Target, a bacterial DUF1330 domain-containing protein: MKAYVIGLIDVQDPDAYVKYAQNAPVTIAQYGGRYVIRNGAKHELEGPPPGERWVVLEFPSVEQAKRWFDSEEYQAIRPIRTNASTGKLFIIEGYDPPAA

Starting binder, a nanobody: QVQLQESGGGLVQPGGSLRLSCAASGFTSSNAIMSWVRQAPGEGREWVSSIDVDSGTTYYADSVKGRFTIARDNVKNTLYLLMDSLKSDDTAVYYCARFDLGPNFRISWGQGTQVTVSS

The site was a helical surface of the target. Its nonpolar Val26, Ala76, Pro79 and Ile80 met mainly aromatic binder side chains, its Lys19 paired with acidic residues of CDR2, and its Glu72 and Glu73 lay against CDR3. Numbering is sequential along each chain and follows no antibody scheme.

Every structure and binding effect described here was computed, not measured. Each round made replacements in the reference, the best design so far, and only improvements were carried forward.

## Round 1: CDR3

According to the structural model, p.Leu101Thr, p.Phe105Leu and p.Ile107Asn together greatly decreased binding. Leu101 had touched the target's Asn23, Phe105 its Val26 and Glu73, and Ile107 its Glu72 and Glu73. The variant could not be placed reliably, perhaps because CDR3 had lost so much nonpolar surface.

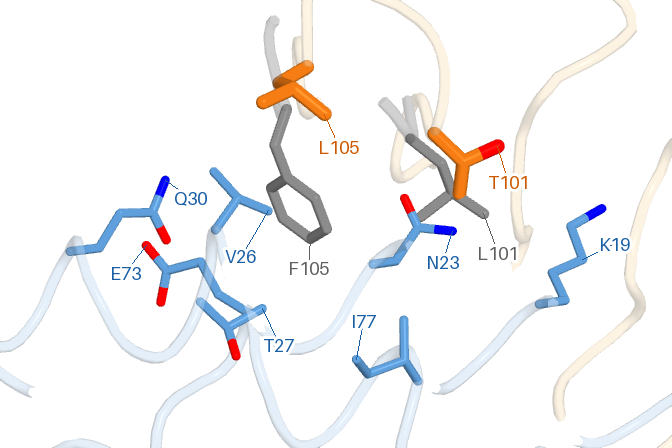
Replacements p.Phe105Leu and p.Leu101Thr on the earlier pose near target Asn23, Val26 and Glu73, with old side chains gray, new ones orange and target residues blue. Throughout, dashed lines are the polar contacts of just the one model drawn; the description keeps to bonds found in a majority of the models.

## Round 2: CDR2 and CDR3

With p.Thr57Asn, p.Arg106Pro and p.Ile107Asp in place, the binder was predicted to bind far worse. Of the original residues, only Ile107 had steadily contacted the target, at Glu72 and Glu73. An aspartate would plausibly repel those glutamates, although no dependable pose showed this.

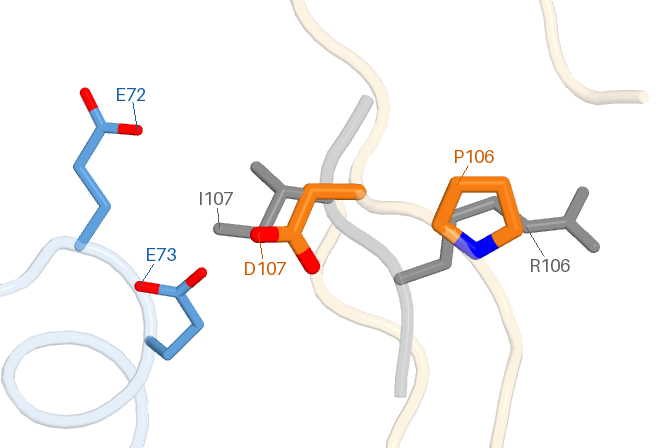
Replacements p.Ile107Asp and p.Arg106Pro on the earlier pose, beside target Glu72 and Glu73.

## Round 3: CDR1 and CDR2

Together, p.Ile33Phe and p.Tyr59Leu sharply weakened predicted binding. Tyr59 had covered the target's Pro79, Ile80 and Asn83, while Ile33 only grazed its Ala76 and Ile80. The new pose was uncertain, and either the lost ring at 59 or the added bulk at 33 could have been responsible.

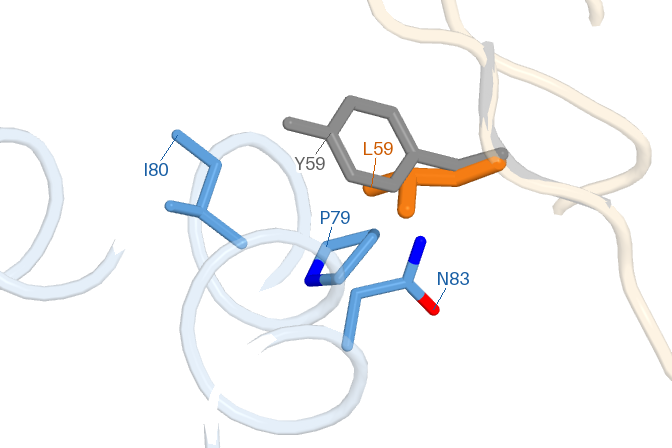
Replacement p.Tyr59Leu on the earlier pose, with target Pro79, Ile80 and Asn83.

## Round 4: CDR1

Our model suggested that p.Ile33Met left recognition of the target about the same. The flexible methionine settled against target Ile80, which isoleucine had only brushed, but this closer contact brought no clear benefit. Ile33 stayed.

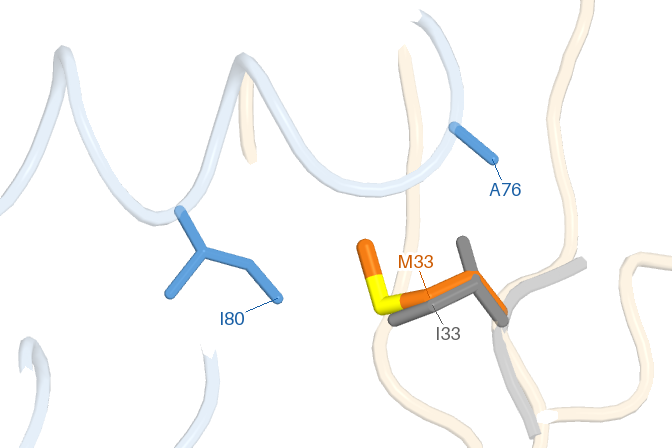
Replacement p.Ile33Met with target Ala76 and Ile80.

## Round 5: CDR3

In the structural model, p.Phe99Arg greatly decreased binding. Phe99 had rested on target Glu72 and Ala76. Although arginine can pair with glutamate, no reliable complex emerged, suggesting that a long, charged side chain was poorly accommodated beside the alanine.

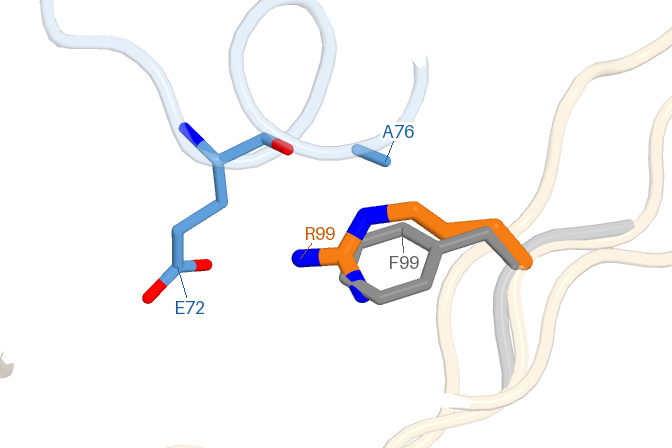
Replacement p.Phe99Arg on the earlier pose, with target Glu72 and Ala76.

## Round 6: CDR2 and CDR3

Carrying p.Tyr59Met and p.Phe99Trp, the binder was expected to bind about as well as the reference. Met59 preserved the contacts with target Pro79, Ile80 and Asn83, so a ring was apparently not essential there. Trp99 met the target's Glu73, Ala76 and Ile77, and Ile33 engaged its Ile80. Neither replacement was kept.

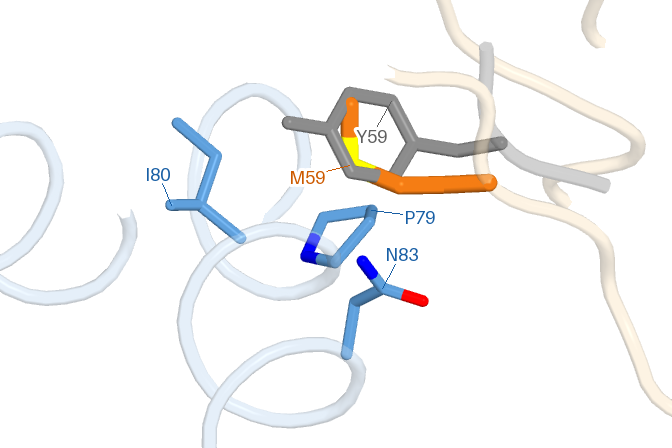
Replacement p.Tyr59Met with target Pro79, Ile80 and Asn83.

## Round 7: CDR2 and CDR3

The pair p.Tyr59Val and p.Leu101Val severely weakened computed binding and left the pose in doubt. Valine is short and branches near the backbone, so it may have failed to reach the target's Pro79 and Ile80 from position 59, or its Asn23 from position 101.

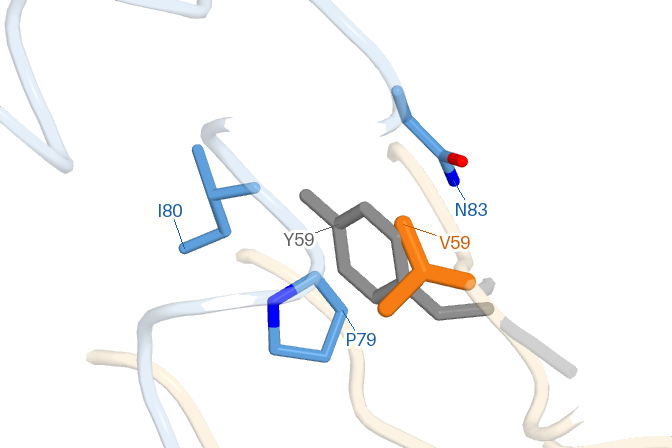
Replacement p.Tyr59Val with target Pro79, Ile80 and Asn83.

## Round 8: CDR3

Our model suggested that p.Phe99Val enhanced recognition, and this variant became the reference. Valine kept the contact with target Ala76 and gave up Glu72. The binder's Ile33 and Phe105 gained contacts with target Ile80 and Ile77 respectively, although Asp54 lost its salt bridge to target Lys19. A compact nonpolar residue may have let its neighbours sit closer to the helix.

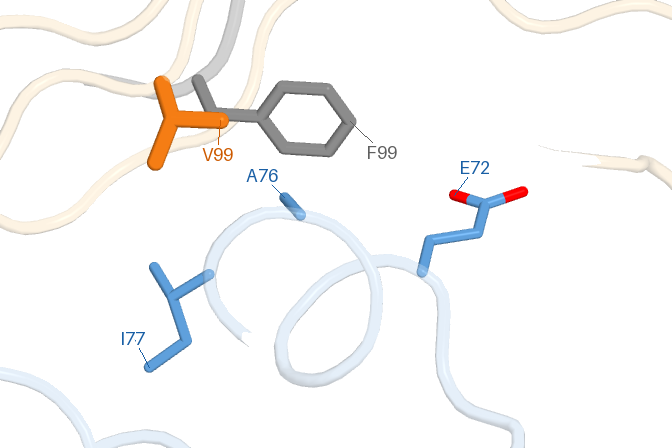
Replacement p.Phe99Val with target Glu72, Ala76 and Ile77.

## Round 9: CDR1 and CDR2

According to the model, p.Ile33Tyr with p.Thr58Asn greatly decreased binding. Ile33 had lain against target Ile80, whereas Thr58 had merely skimmed target Asn83. Crowding by the tyrosine ring was one possible cause, but there was no trustworthy pose in which to check it.

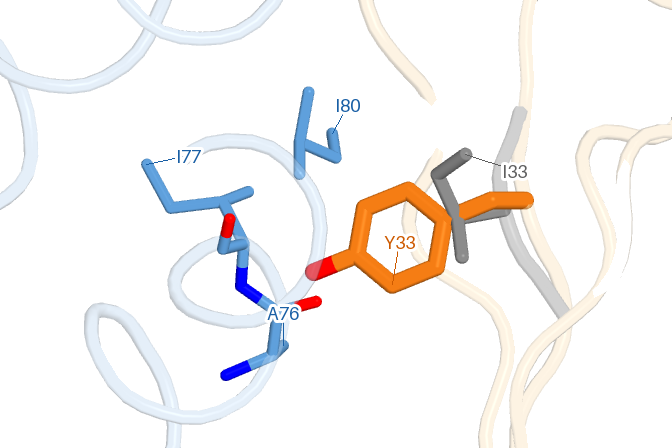
Replacement p.Ile33Tyr on the earlier pose, with target Ala76, Ile77 and Ile80.

## Round 10: All three CDRs

With p.Asn31Gln, p.Thr58Tyr and p.Ile107Thr in place, the binder was predicted to bind worse, and in a different pose. Position 31, formerly near target Lys19, now hydrogen-bonded to the backbone of target Asn39 and touched Ala41. Position 107 left target Glu72 for glancing contact with Asp15 and Val18, and Tyr58 had no steady partner. The new contacts apparently did not make up for the old.

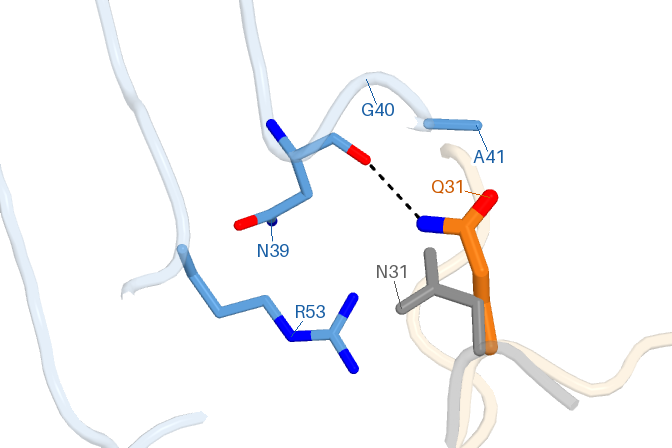
Replacement p.Asn31Gln near target Asn39 and Ala41, with the old binder laid onto the new pose.

## Round 11: CDR1 and CDR2

Combined, p.Ile33Val, p.Asp52Ser and p.Thr58Asn sharply weakened predicted binding, and no convincing pose remained. Serine lacked the charge for Asp52's salt bridge to target Lys19, and valine offered less surface to target Ile80. Asn58, shared with round 9, could also have contributed.

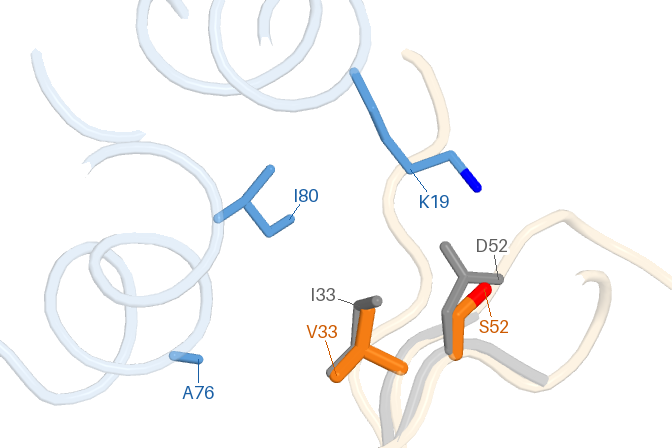
Replacements p.Ile33Val and p.Asp52Ser on the earlier pose, with target Lys19, Ala76 and Ile80.

## Round 12: CDR2 and CDR3

Our model suggested that p.Tyr59Arg with p.Phe105Gln strongly hindered recognition. Phe105 had spanned the target's Asn23, Val26, Thr27, Glu73 and Ile77, and Tyr59 had covered the patch around its Pro79. The variant's placement was uncertain, but polar side chains probably substituted poorly for rings on these partly hydrophobic surfaces.

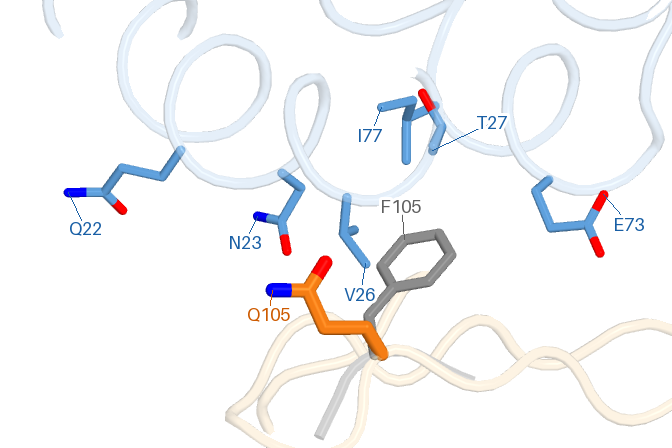
Replacement p.Phe105Gln on the earlier pose, with target Val26, Glu73 and Ile77.

## Round 13: CDR2 and CDR3

In the structural model, p.Thr58His, p.Leu101Gln and p.Phe105Trp greatly decreased binding and gave no reliable pose. Tryptophan may have been too large for Phe105's niche. However, Leu101 had contacted target Lys19 and Asn23, and Thr58 lay near target Asn83, so no single replacement could be blamed.

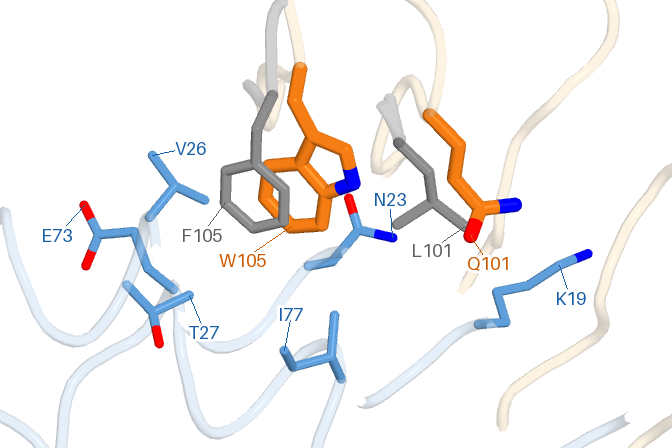
Replacements p.Phe105Trp and p.Leu101Gln on the earlier pose, with target Lys19, Asn23 and Val26.

## Round 14: CDR2 and CDR3

With p.Asp54Glu and p.Pro103Asp in place, the binder was predicted to bind better, and both entered the reference. Glu54, a methylene longer than aspartate, restored the salt bridge to target Lys19. Position 103 made no steady contact before or after, but removing proline may have helped neighbouring Asn104 form its new backbone hydrogen bond to target Gln30. The gain came despite Ile33 losing target Ile80, Leu101 losing target Asn23, and Arg45 losing its salt bridge to target Glu72.

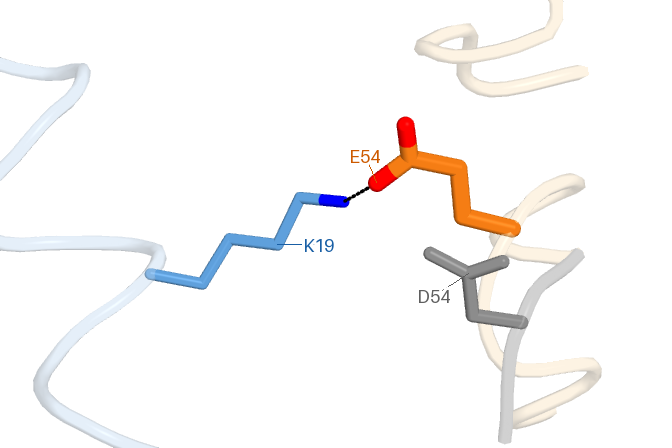
Replacement p.Asp54Glu with target Lys19.

## Round 15: CDR2 and CDR3

Together, p.Glu54Gly, p.Tyr59Trp and p.Phe105Asn severely weakened computed binding. They removed a charge partner of target Lys19, enlarged the ring at target Pro79 and took away the ring over target Val26. Without a dependable pose, these effects could not be weighed.

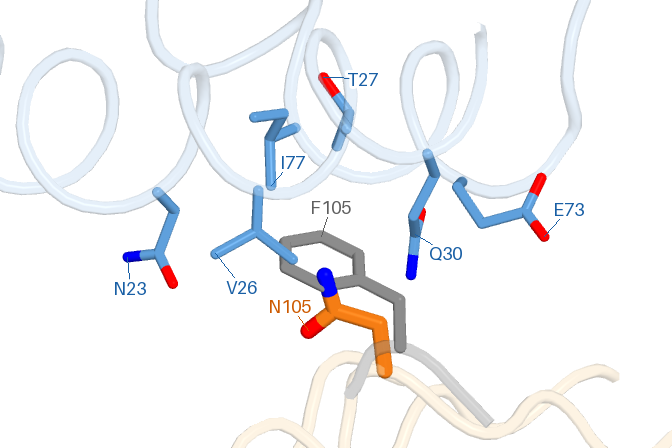
Replacement p.Phe105Asn on the earlier pose, with target Val26, Thr27 and Ile77.

## Round 16: CDR2 and CDR3

Our model suggested that p.Asp52Asn, p.Val99Leu and p.Asn104Glu strongly hindered recognition, leaving the pose unresolved. Neutral Asn52 could not keep the salt bridge to target Lys19, a plausible cost. Leucine also added bulk by target Ala76, and glutamate added charge where Asn104 had bonded to target Gln30.

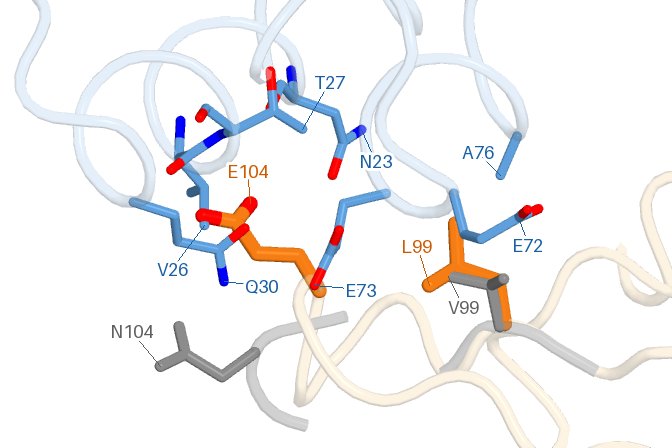
Replacements p.Val99Leu and p.Asn104Glu on the earlier pose, with target Gln30 and Ala76.

## Round 17: CDR2 and CDR3

According to the structural model, p.Thr57Asn, p.Arg106Pro and p.Ile107Ser increased binding, and all three were carried forward. Where Ile107 had leaned on target Glu72 and Glu73, Ser107 hydrogen-bonded to Glu72, as the binder's Trp109 now also did. Phe105 lost touch with target Ile77, and positions 57 and 106 still had no steady contacts. Round 2 had combined the same replacements at 57 and 106 with Asp107, albeit in an earlier reference. The contrast suggested that this acidic patch suited a hydroxyl far better than another carboxylate.

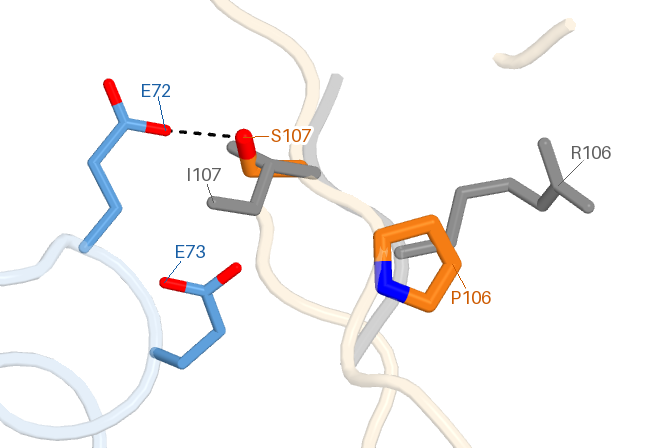
Replacements p.Ile107Ser and p.Arg106Pro with target Glu72 and Glu73.

## Round 18: CDR3

Carrying p.Asn104Leu and p.Phe105Leu, the binder was expected to bind far worse. Leu104 retained the backbone hydrogen bond to target Gln30, but Leu105 reached only target Val26 and Glu73, losing Asn23 and Thr27. New contacts from Leu101 and Gly102 to target Asn23 did not compensate. The missing ring was the likelier cause, though it was not tested alone.

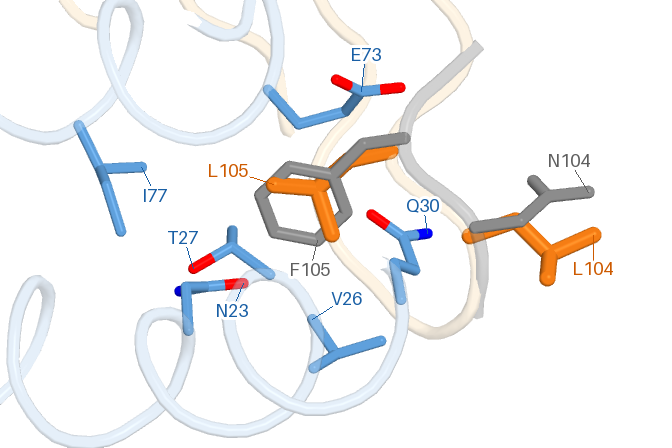
Replacements p.Phe105Leu and p.Asn104Leu with target Asn23, Val26, Thr27 and Gln30.

## The final design and its interface

The best design came from round 17: QVQLQESGGGLVQPGGSLRLSCAASGFTSSNAIMSWVRQAPGEGREWVSSIDVESGNTYYADSVKGRFTIARDNVKNTLYLLMDSLKSDDTAVYYCARVDLGDNFPSSWGQGTQVTVSS

It carried p.Asp54Glu, p.Thr57Asn, p.Phe99Val, p.Pro103Asp, p.Arg106Pro and p.Ile107Ser. Its interface was modelled with confidence, and its predicted binding was far better than that of the starting nanobody.

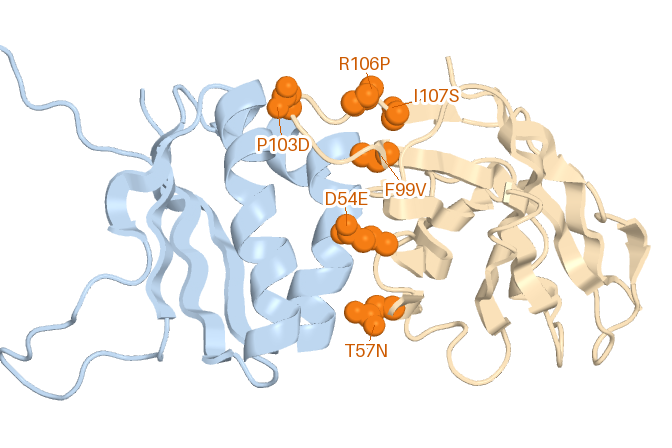
The final complex, with the target pale blue, the binder pale orange and side chains that differ from the start as orange spheres.

The predictions favored a nonpolar centre, with Phe105 across target Asn23, Val26, Thr27 and Glu73, and compact Val99 together with Ile33 at target Ala76. Tyr59 covered target Pro79, Ile80 and Asn83, supported at Pro79 by the binder's Trp47. Methionine was tolerated at 33, and at 59 alongside Trp99.

Around that centre, they favored matched polar groups: acidic side chains at 52 and 54 for target Lys19, the hydrogen-bond donors Ser107 and Trp109 for target Glu72, and a backbone at 104 positioned for target Gln30.

The clearest thing to avoid was arginine at 99. The predictions also disfavored designs that replaced Phe105, neutralized Asp52, or put a ring at 33, an acid at 107, or leucine, valine, arginine or tryptophan at 59. Those lessons were less certain, because each came from replacements made in combination.